# Mutational analysis of a minibinder against an Acorus calamus helical-domain protein

The target was the bifunctional inhibitor/plant lipid transfer protein/seed storage helical domain-containing protein of Acorus calamus, possibly represented here by a single domain.

Target sequence: MGLLMALIWASTTTTTIKPVSAAFSCSDAVTALSPCGPFLITTGGVSAPTAECCRGAQSLEGMATTVQDRRALCECLKQTGPSFGVDPEKARQLPPLCKLSLNIPISPDVDCASIG

Starting binder sequence: QSLAERKRDAKEIREFAKMLREMIKEGKKNGNKRRIQIAKRWAALALLRAEQVAEQFSEEEFASFREVLKQ

Computed backbone of the complex, before any changes:
């Protein structure tokens, strides 16, 4: 019993490669996009993202530097979009309107594993 | 962040808070609990934004933000 527990702990402590490690948390991603709320929700009157919204999106893009980061961001936005009432069409428009290099769609249908 | 940028942030936050209060009012009138929850989630983020430019808001405005979250 105790030797098996020790071997499990030693195995987990000797792995230098974490299977899932993002440079940011999902809450950080949601916070960075918080100025984009008026644009992203379907009932808002805002037809274009503001300068503050685009700065937030660009900051988030700068945090998502690896493929793992971009896939984690995709999963975060896919999971949170519906609960925040994000219009998928508005979300698709955000990257080109803010001149982002990354095109990470926010929809329940996205295949985040294909980002790459 | 320049003072002009902080003032624009504060104006945007106030406008969004007004929209969110209207969403809650409409949701309560129509029994749309999902719309109320959406508005409360955004209100929590708007409060965090307001704290980043806190000098632009009165304590009465902060109390109003916190009251939205209690809906």
């Amino acid at each position: 019993m105790g030797l098996l527990m020790a071997l499990i702990w030693a195995s987990t402590t000797t792995t230098t490669i974490k299977p899932v490690s993002a440079a940011f948390s999902c809450s950080d991603a949601v916070t960075a996009l918080s100025p984009c709320g008026p644009f992203l929700i379907t009932t808002g009157g805002v037809s274009a993202p503001t300068a503050e919204c685009c700065r937030g999106a660009q900051s988030l893009e700068g945090m998502a530097t690896t493929v793992q980061d971009r896939r984690a961001l995709c999963e975060c936005l896919k999971q949170t979009g519906p609960s925040f009432g994000v219009d998928p069409e508005k979300a698709r428009q955000l990257p080109p309107l803010c001149k982002l290099s990354l095109n990470i769609p926010i929809s329940p249908d996205v295949d985040c594993a294909s980002i790459g | 962040q320049s003072l002009a940028e902080r003032k624009r942030d504060a104006k945007e936050i106030r406008e969004f808070a007004k929209m969110l209060r209207e969403m809650i009012k409409e949701g309560k009138k129509n029994g749309n609990k999902r719309r109320i929850q959406i508005a409360k989630r955004w209100a929590a983020l708007a409060l965090l934004r307001a704290e980043q430019v806190a000098e632009q808001f009165s304590e009465e405005e902060f109390a109003s933000f916190r009251e939205v979250l209690k809906q």

All structures and outcomes below were computed, and none was tested experimentally.

1. The first mutant carried R49E and was compared with the starting design, which served as the baseline until a mutant outranked it. R49, in the binder's second helix, had packed against target S34 and P35. The mutant ranked far lower. E49 kept that packing and added a hydrogen bond to S34, while binder D9 formed a salt bridge with target R55. Binder E12, however, lost its packing on target E52 and lay close to that residue's like charge. The new polar contacts evidently did not compensate for the charge reversal, perhaps because the binder already presented acidic side chains to E52.

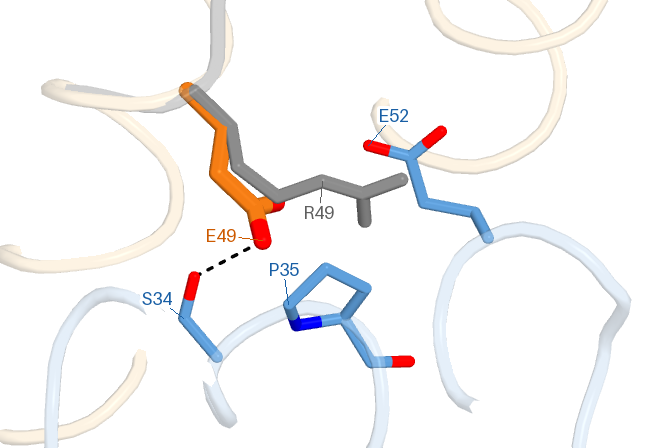
R49E is shown near target S34, P35 and E52, with the old side chain in gray, the new one in orange and target residues in blue. In every panel, a dashed line is a polar contact in that particular model; the text follows the consensus of the predictions, so the two can differ.

2. R34E+I38V+R41Y altered successive turns of helix 2. R34 and R41 had hydrogen-bonded to the target backbone at P82 and S83, respectively. R41 had also packed on target S83 and F84, and I38 on F84 and G85. Predicted affinity decreased sharply, and the binder could not be placed reliably. Arginine is well suited to donating hydrogen bonds to backbone carbonyls, so losing both arginines was a plausible cause, although the smaller valine may have contributed.

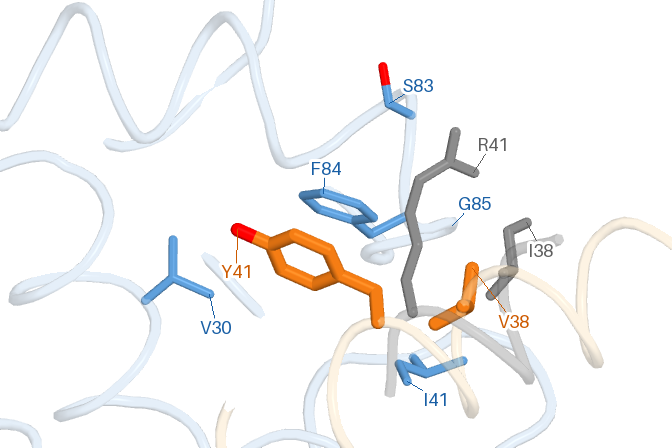
I38V and R41Y are shown beside target S83, F84 and G85.

3. F16Y added a hydroxyl to a helix 1 ring that had rested on target G37, P38 and I41. This single mutation was predicted to be strongly deleterious, leaving no dependable model of the complex. The target surface here is largely nonpolar, and a hydroxyl at the tip of the ring may have been buried without a hydrogen-bonding partner.

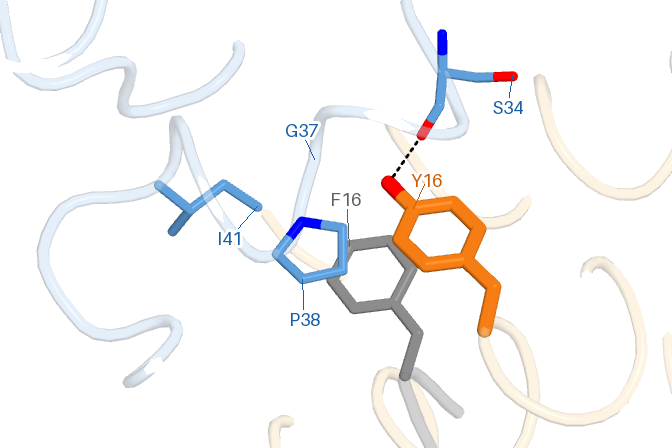
F16Y is shown against target G37, P38 and I41.

4. F16W+K18A+L48Q placed tryptophan at the same site and replaced K18 in helix 1 and L48 in helix 2, neither of which had made steady contact with the target. The mutant ranked higher and became the baseline. W16 packed on target G37, P38 and I41 as phenylalanine had, A18 stayed out of contact, and Q48 only grazed target T31. Binder E12 lost its packing on target E52. The broader indole ring may have covered the nonpolar patch more fully, but the gain could not be assigned to any one mutation.

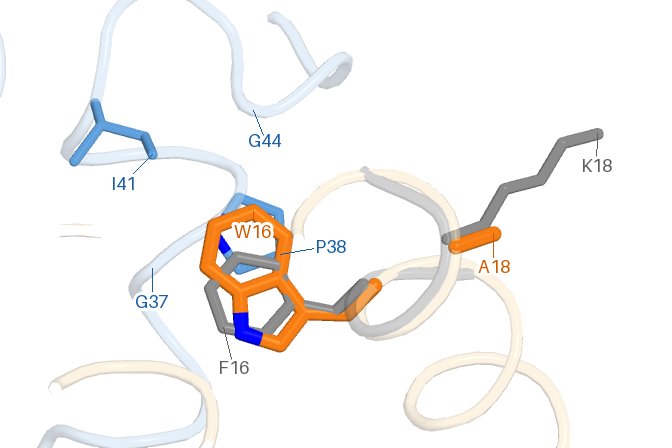
F16W and K18A are shown with target G37, P38, I41 and G44.

5. Q1I+R41E+L45F combined a mutation at the N terminus, which had no stable target contact, with two in helix 2. R41 had engaged target S83 and F84, and L45 had packed on V30, S34 and F84. The result ranked far below the baseline and had no well-defined binding mode. Glutamate could not donate the hydrogen bond that arginine had supplied, and phenylalanine may have been too bulky for the leucine's site. Either could have explained the loss.

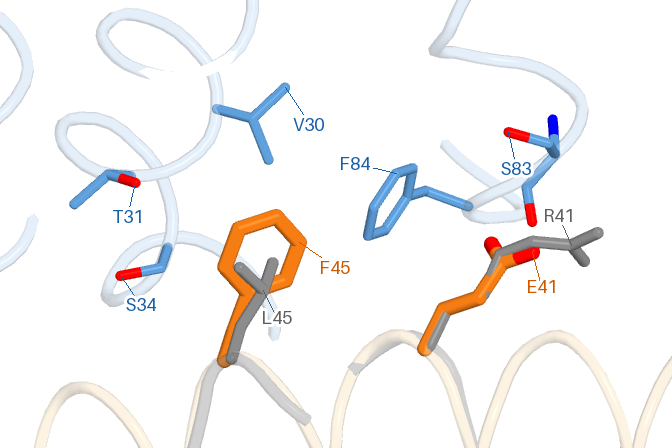
L45F and R41E are overlaid on the baseline pose near target V30, S34, S83 and F84.

6. In A4L+E12D+W16F, all three mutations fell in helix 1. A4 had made no steady contact, E12 had packed on target T50, and W16 had covered G37, P38 and I41. Predicted affinity fell steeply. L4 remained out of contact and F16 touched the same residues as tryptophan, but D12 lost the T50 contact and sat near the negative charge of target E52. Binder M19 gained packing on target P38, while binder R41 lost its hydrogen bond to S83. Since phenylalanine had been accommodated in the starting design, the shorter aspartate was a reasonable suspect, though its effect was not isolated.

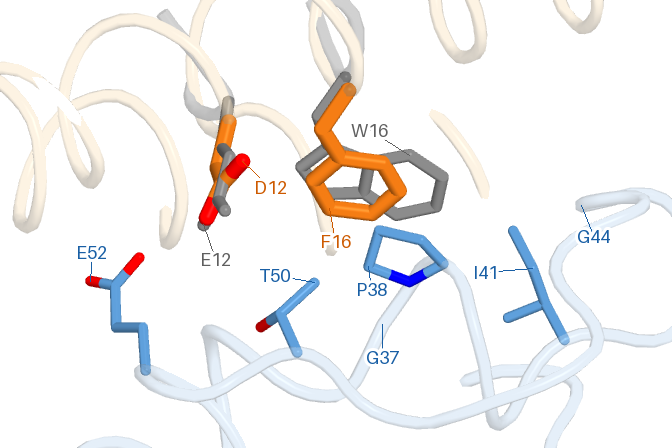
W16F and E12D are shown with target G37, P38, I41, T50 and E52.

7. I38H+R41S+W42V replaced the helix 2 residues clustered around target F84. Alongside the contacts of I38 and R41, W42 had packed on target S34, G37, I41 and F84 and hydrogen-bonded to the F84 backbone. The combination was predicted to be highly deleterious, and no reliable pose emerged. Valine has neither the surface area nor the hydrogen-bond donor of tryptophan, serine is far shorter than arginine, and histidine is more polar than isoleucine. Together they probably dismantled the center of the interface.

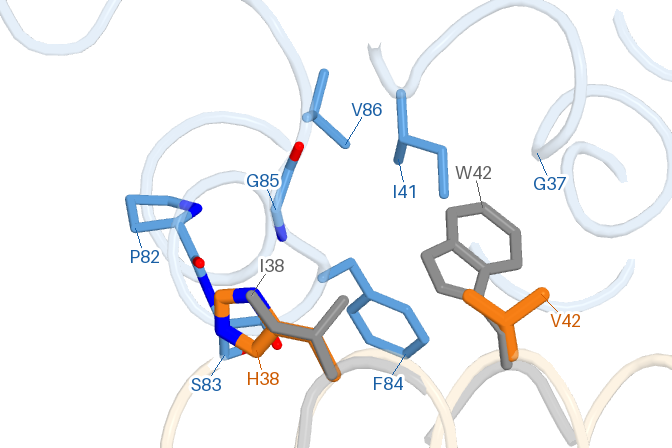
W42V and I38H are overlaid on the baseline pose beside target G37, I41, F84 and G85.

8. R35Q+R41D+R49Y removed three arginines from helix 2. R35 had only brushed target T43, whereas R41 had bonded to the S83 backbone and R49 had packed on S34 and P35. This mutant ranked much lower, with its position on the target unresolved. The mutations at 41 and 49 seemed the likelier causes, because they replaced more substantial contacts. Aspartate in particular was a poor chemical match for a backbone carbonyl.

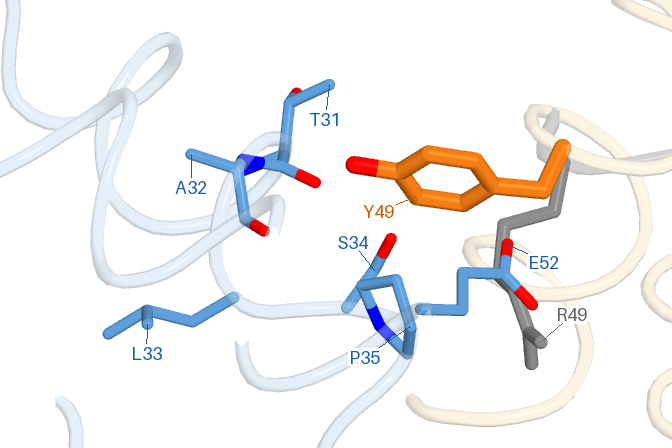
R49Y is overlaid on the baseline pose near target S34, P35 and E52.

9. M23I+R34Y+I38V affected both contacting helices. M23 in helix 1 had packed on target I41, R34 had bonded to the P82 backbone, and I38 had lain against F84 and G85. A large decrease in predicted affinity followed, and the binder shifted on the target. Y34 still hydrogen-bonded to P82 and V38 still touched F84 and G85, but I23 made no steady contact. The branched isoleucine may have lacked the reach of methionine, although the retained contacts could also have had poorer geometry in the shifted pose.

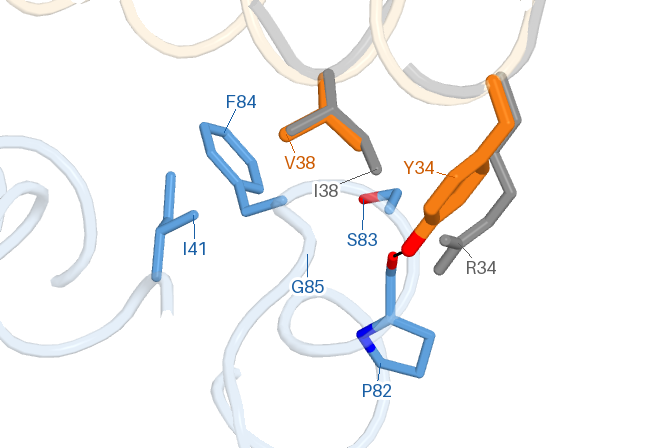
I38V and R34Y are shown beside target P82, F84 and G85.

10. R34E+L45F+Q48E lay entirely within helix 2. R34 had bonded to target P82, L45 had packed among V30, S34 and F84, and Q48 had made marginal contact with T31. The mutant fell far down the ranking and could not be docked with confidence. Loss of the donor at 34, crowding at 45 and the added negative charge were all possible causes. R34E and L45F had each appeared in an earlier low-ranking mutant, but neither was examined alone.

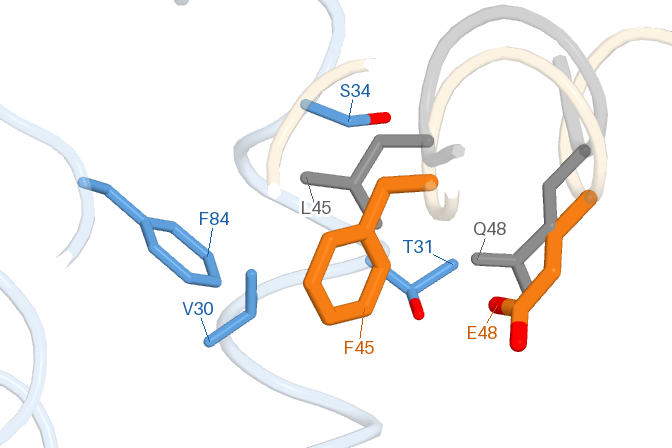
L45F and Q48E are shown near target V30, T31, S34 and F84.

11. R49E was introduced again, now into the baseline carrying F16W+K18A+L48Q, where R49 still packed on target S34 and P35. It was predicted to be strongly deleterious here too. E49 retained the packing and hydrogen-bonded to S34, but this time it lay close to target E52 itself. The agreement between the two backgrounds supported the inference that negative charge was unfavorable at this end of the interface, even when it brought an extra hydrogen bond.

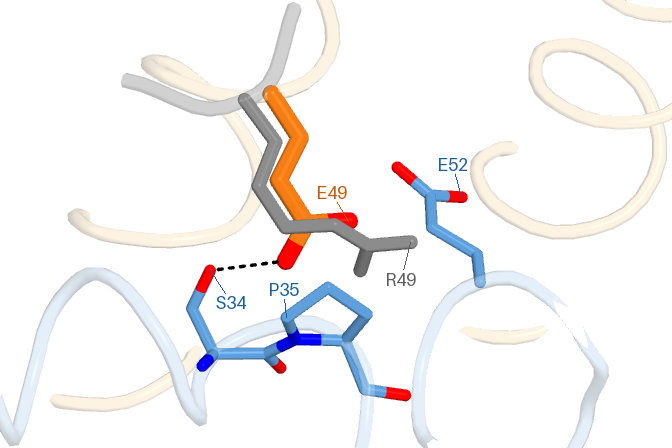
R49E is shown with target S34, P35 and E52.

12. R35N shortened a helix 2 side chain that had made only glancing contact with target T43. Predicted affinity increased, and this mutant became the baseline. N35 had no steady target contact. Elsewhere, binder E12 gained a hydrogen bond to target T50, and W42 lost its packing on target I41. Removing a long, charged side chain from the rim may have let the binder settle differently, but the contacts did not clearly explain the improvement.

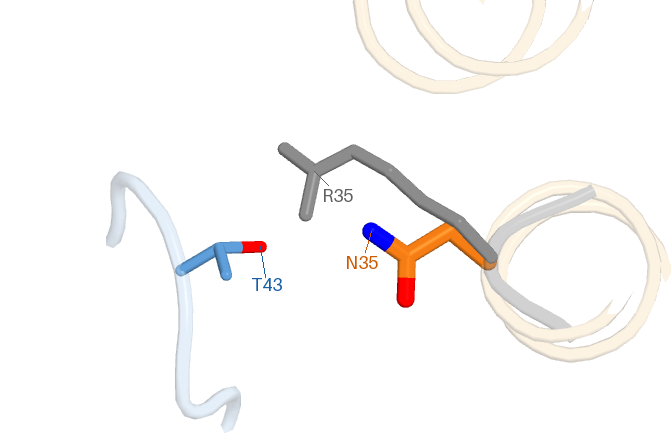
R35N is shown near target T43.

13. E12F+I38K+R41K changed both ends of the interface. E12 had hydrogen-bonded to target T50 and packed on T50 and E52, while I38 and R41 had engaged the stretch from S83 to G85. The mutant ranked far lower, and its modelled placement was unreliable. F12 could not make the side-chain hydrogen bond, and K38 brought a charge to a nonpolar contact. K41 preserved the positive charge but lacked arginine's flat guanidinium group; whether lysine alone would have been tolerated remained unknown.

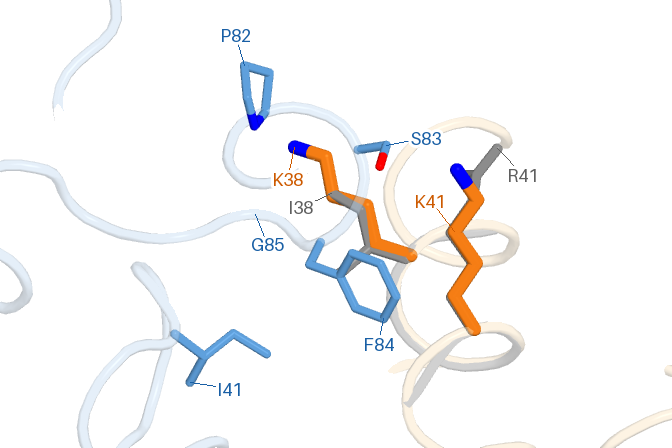
I38K and R41K are overlaid on the baseline pose beside target S83, F84 and G85.

14. Q37E introduced an acid at a helix 2 position that had no persistent contact with the target. It was predicted to be neutral, and the baseline was retained. E37 likewise stayed out of contact, suggesting that negative charge was tolerated on this helix where it did not meet the target.

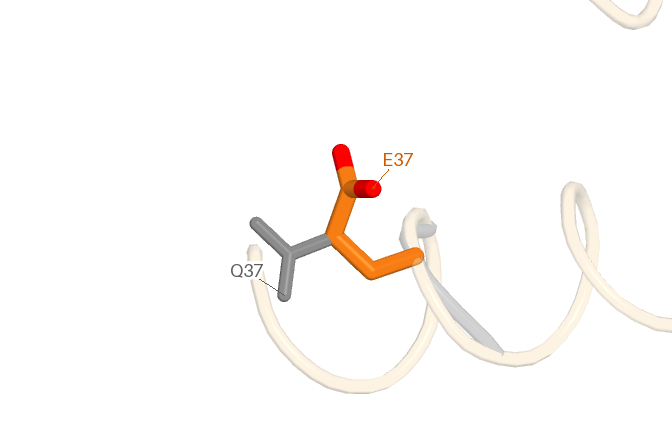
Q37E is shown, with no target residue close enough to be drawn.

15. A63E replaced a small residue in helix 3 that had lain outside the interface. Predicted affinity was essentially unchanged, and the mutation was not carried forward. E63 made no steady target contact either, consistent with helix 3 serving mainly to support the fold.

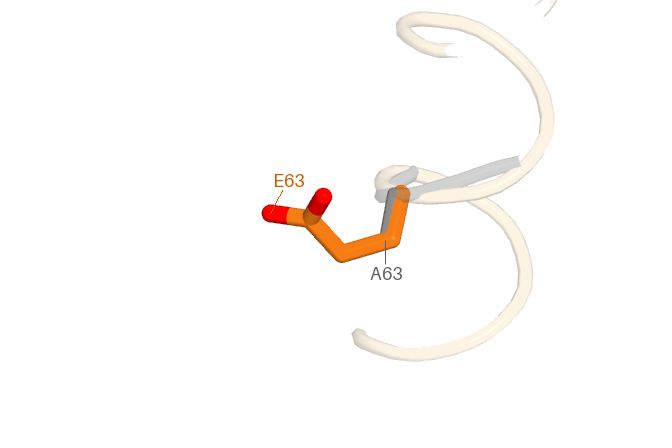
A63E is shown without any nearby target residues.

16. E12R+R41I+R49Y replaced the binder's contacts with target T50 and E52, with S83 and F84, and with S34 and P35, respectively. The mutant ranked far beneath the baseline and yielded no trustworthy pose. Arginine at 12 might in principle have paired with target E52, but any such benefit was insufficient. Isoleucine could not reproduce the hydrogen bond made by R41, and tyrosine removed the positive charge at 49, so several losses may have acted together.

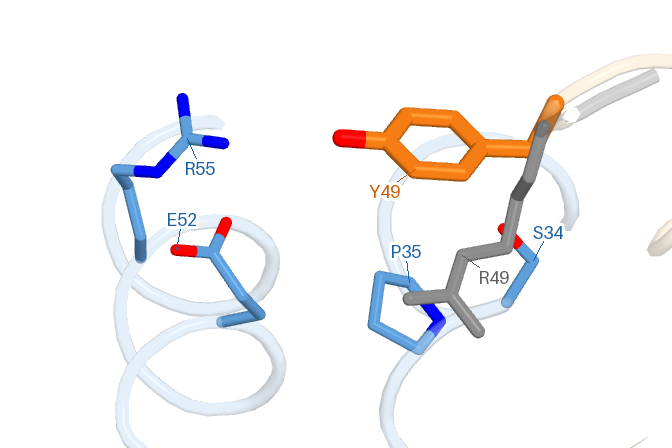
R49Y is overlaid on the baseline pose with target S34, P35, E52 and R55.

The best design overall was mutant 12, which carried F16W+K18A+R35N+L48Q. It ranked higher than the starting design, and its interface was predicted with confidence.

Final binder sequence: QSLAERKRDAKEIREWAAMLREMIKEGKKNGNKRNIQIAKRWAALALQRAEQVAEQFSEEEFASFREVLKQ

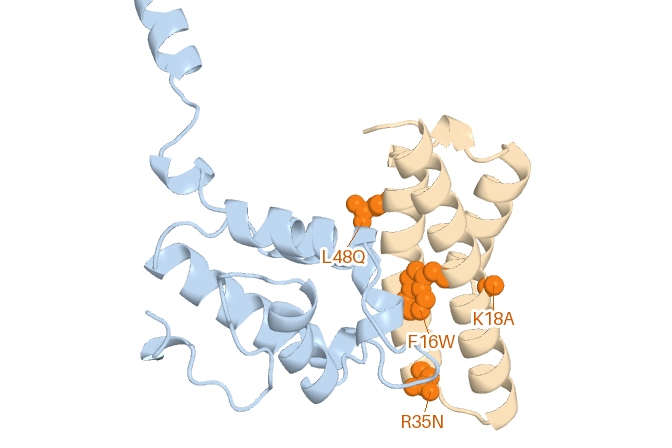
The whole final complex is shown with the target in pale blue, the binder in pale orange and the side chains that differ from the start as orange spheres.

Taken together, the predictions favored a binder whose second helix presented I38, W42 and L45 as nonpolar packing around target F84, with R34, R41 and W42 hydrogen-bonding to the target backbone from P82 to F84. Every mutant lacking R41 lost a reliable pose, although these positions were only ever changed in combination. On helix 1, the preferred residues were a large, mostly nonpolar ring at 16 over target G37, P38 and I41, with tryptophan in the best design; a flexible methionine at 23 reaching I41; and a glutamate at 12 long enough to bond to T50. Arginine was favored at 49, beside target S34 and P35, whereas the smaller, neutral asparagine was preferred at 35 on the rim. The clearest things to avoid were tyrosine at 16 and glutamate at 49, each predicted to be strongly deleterious alone, while acids at 37 and 63, out of contact with the target, made little predicted difference.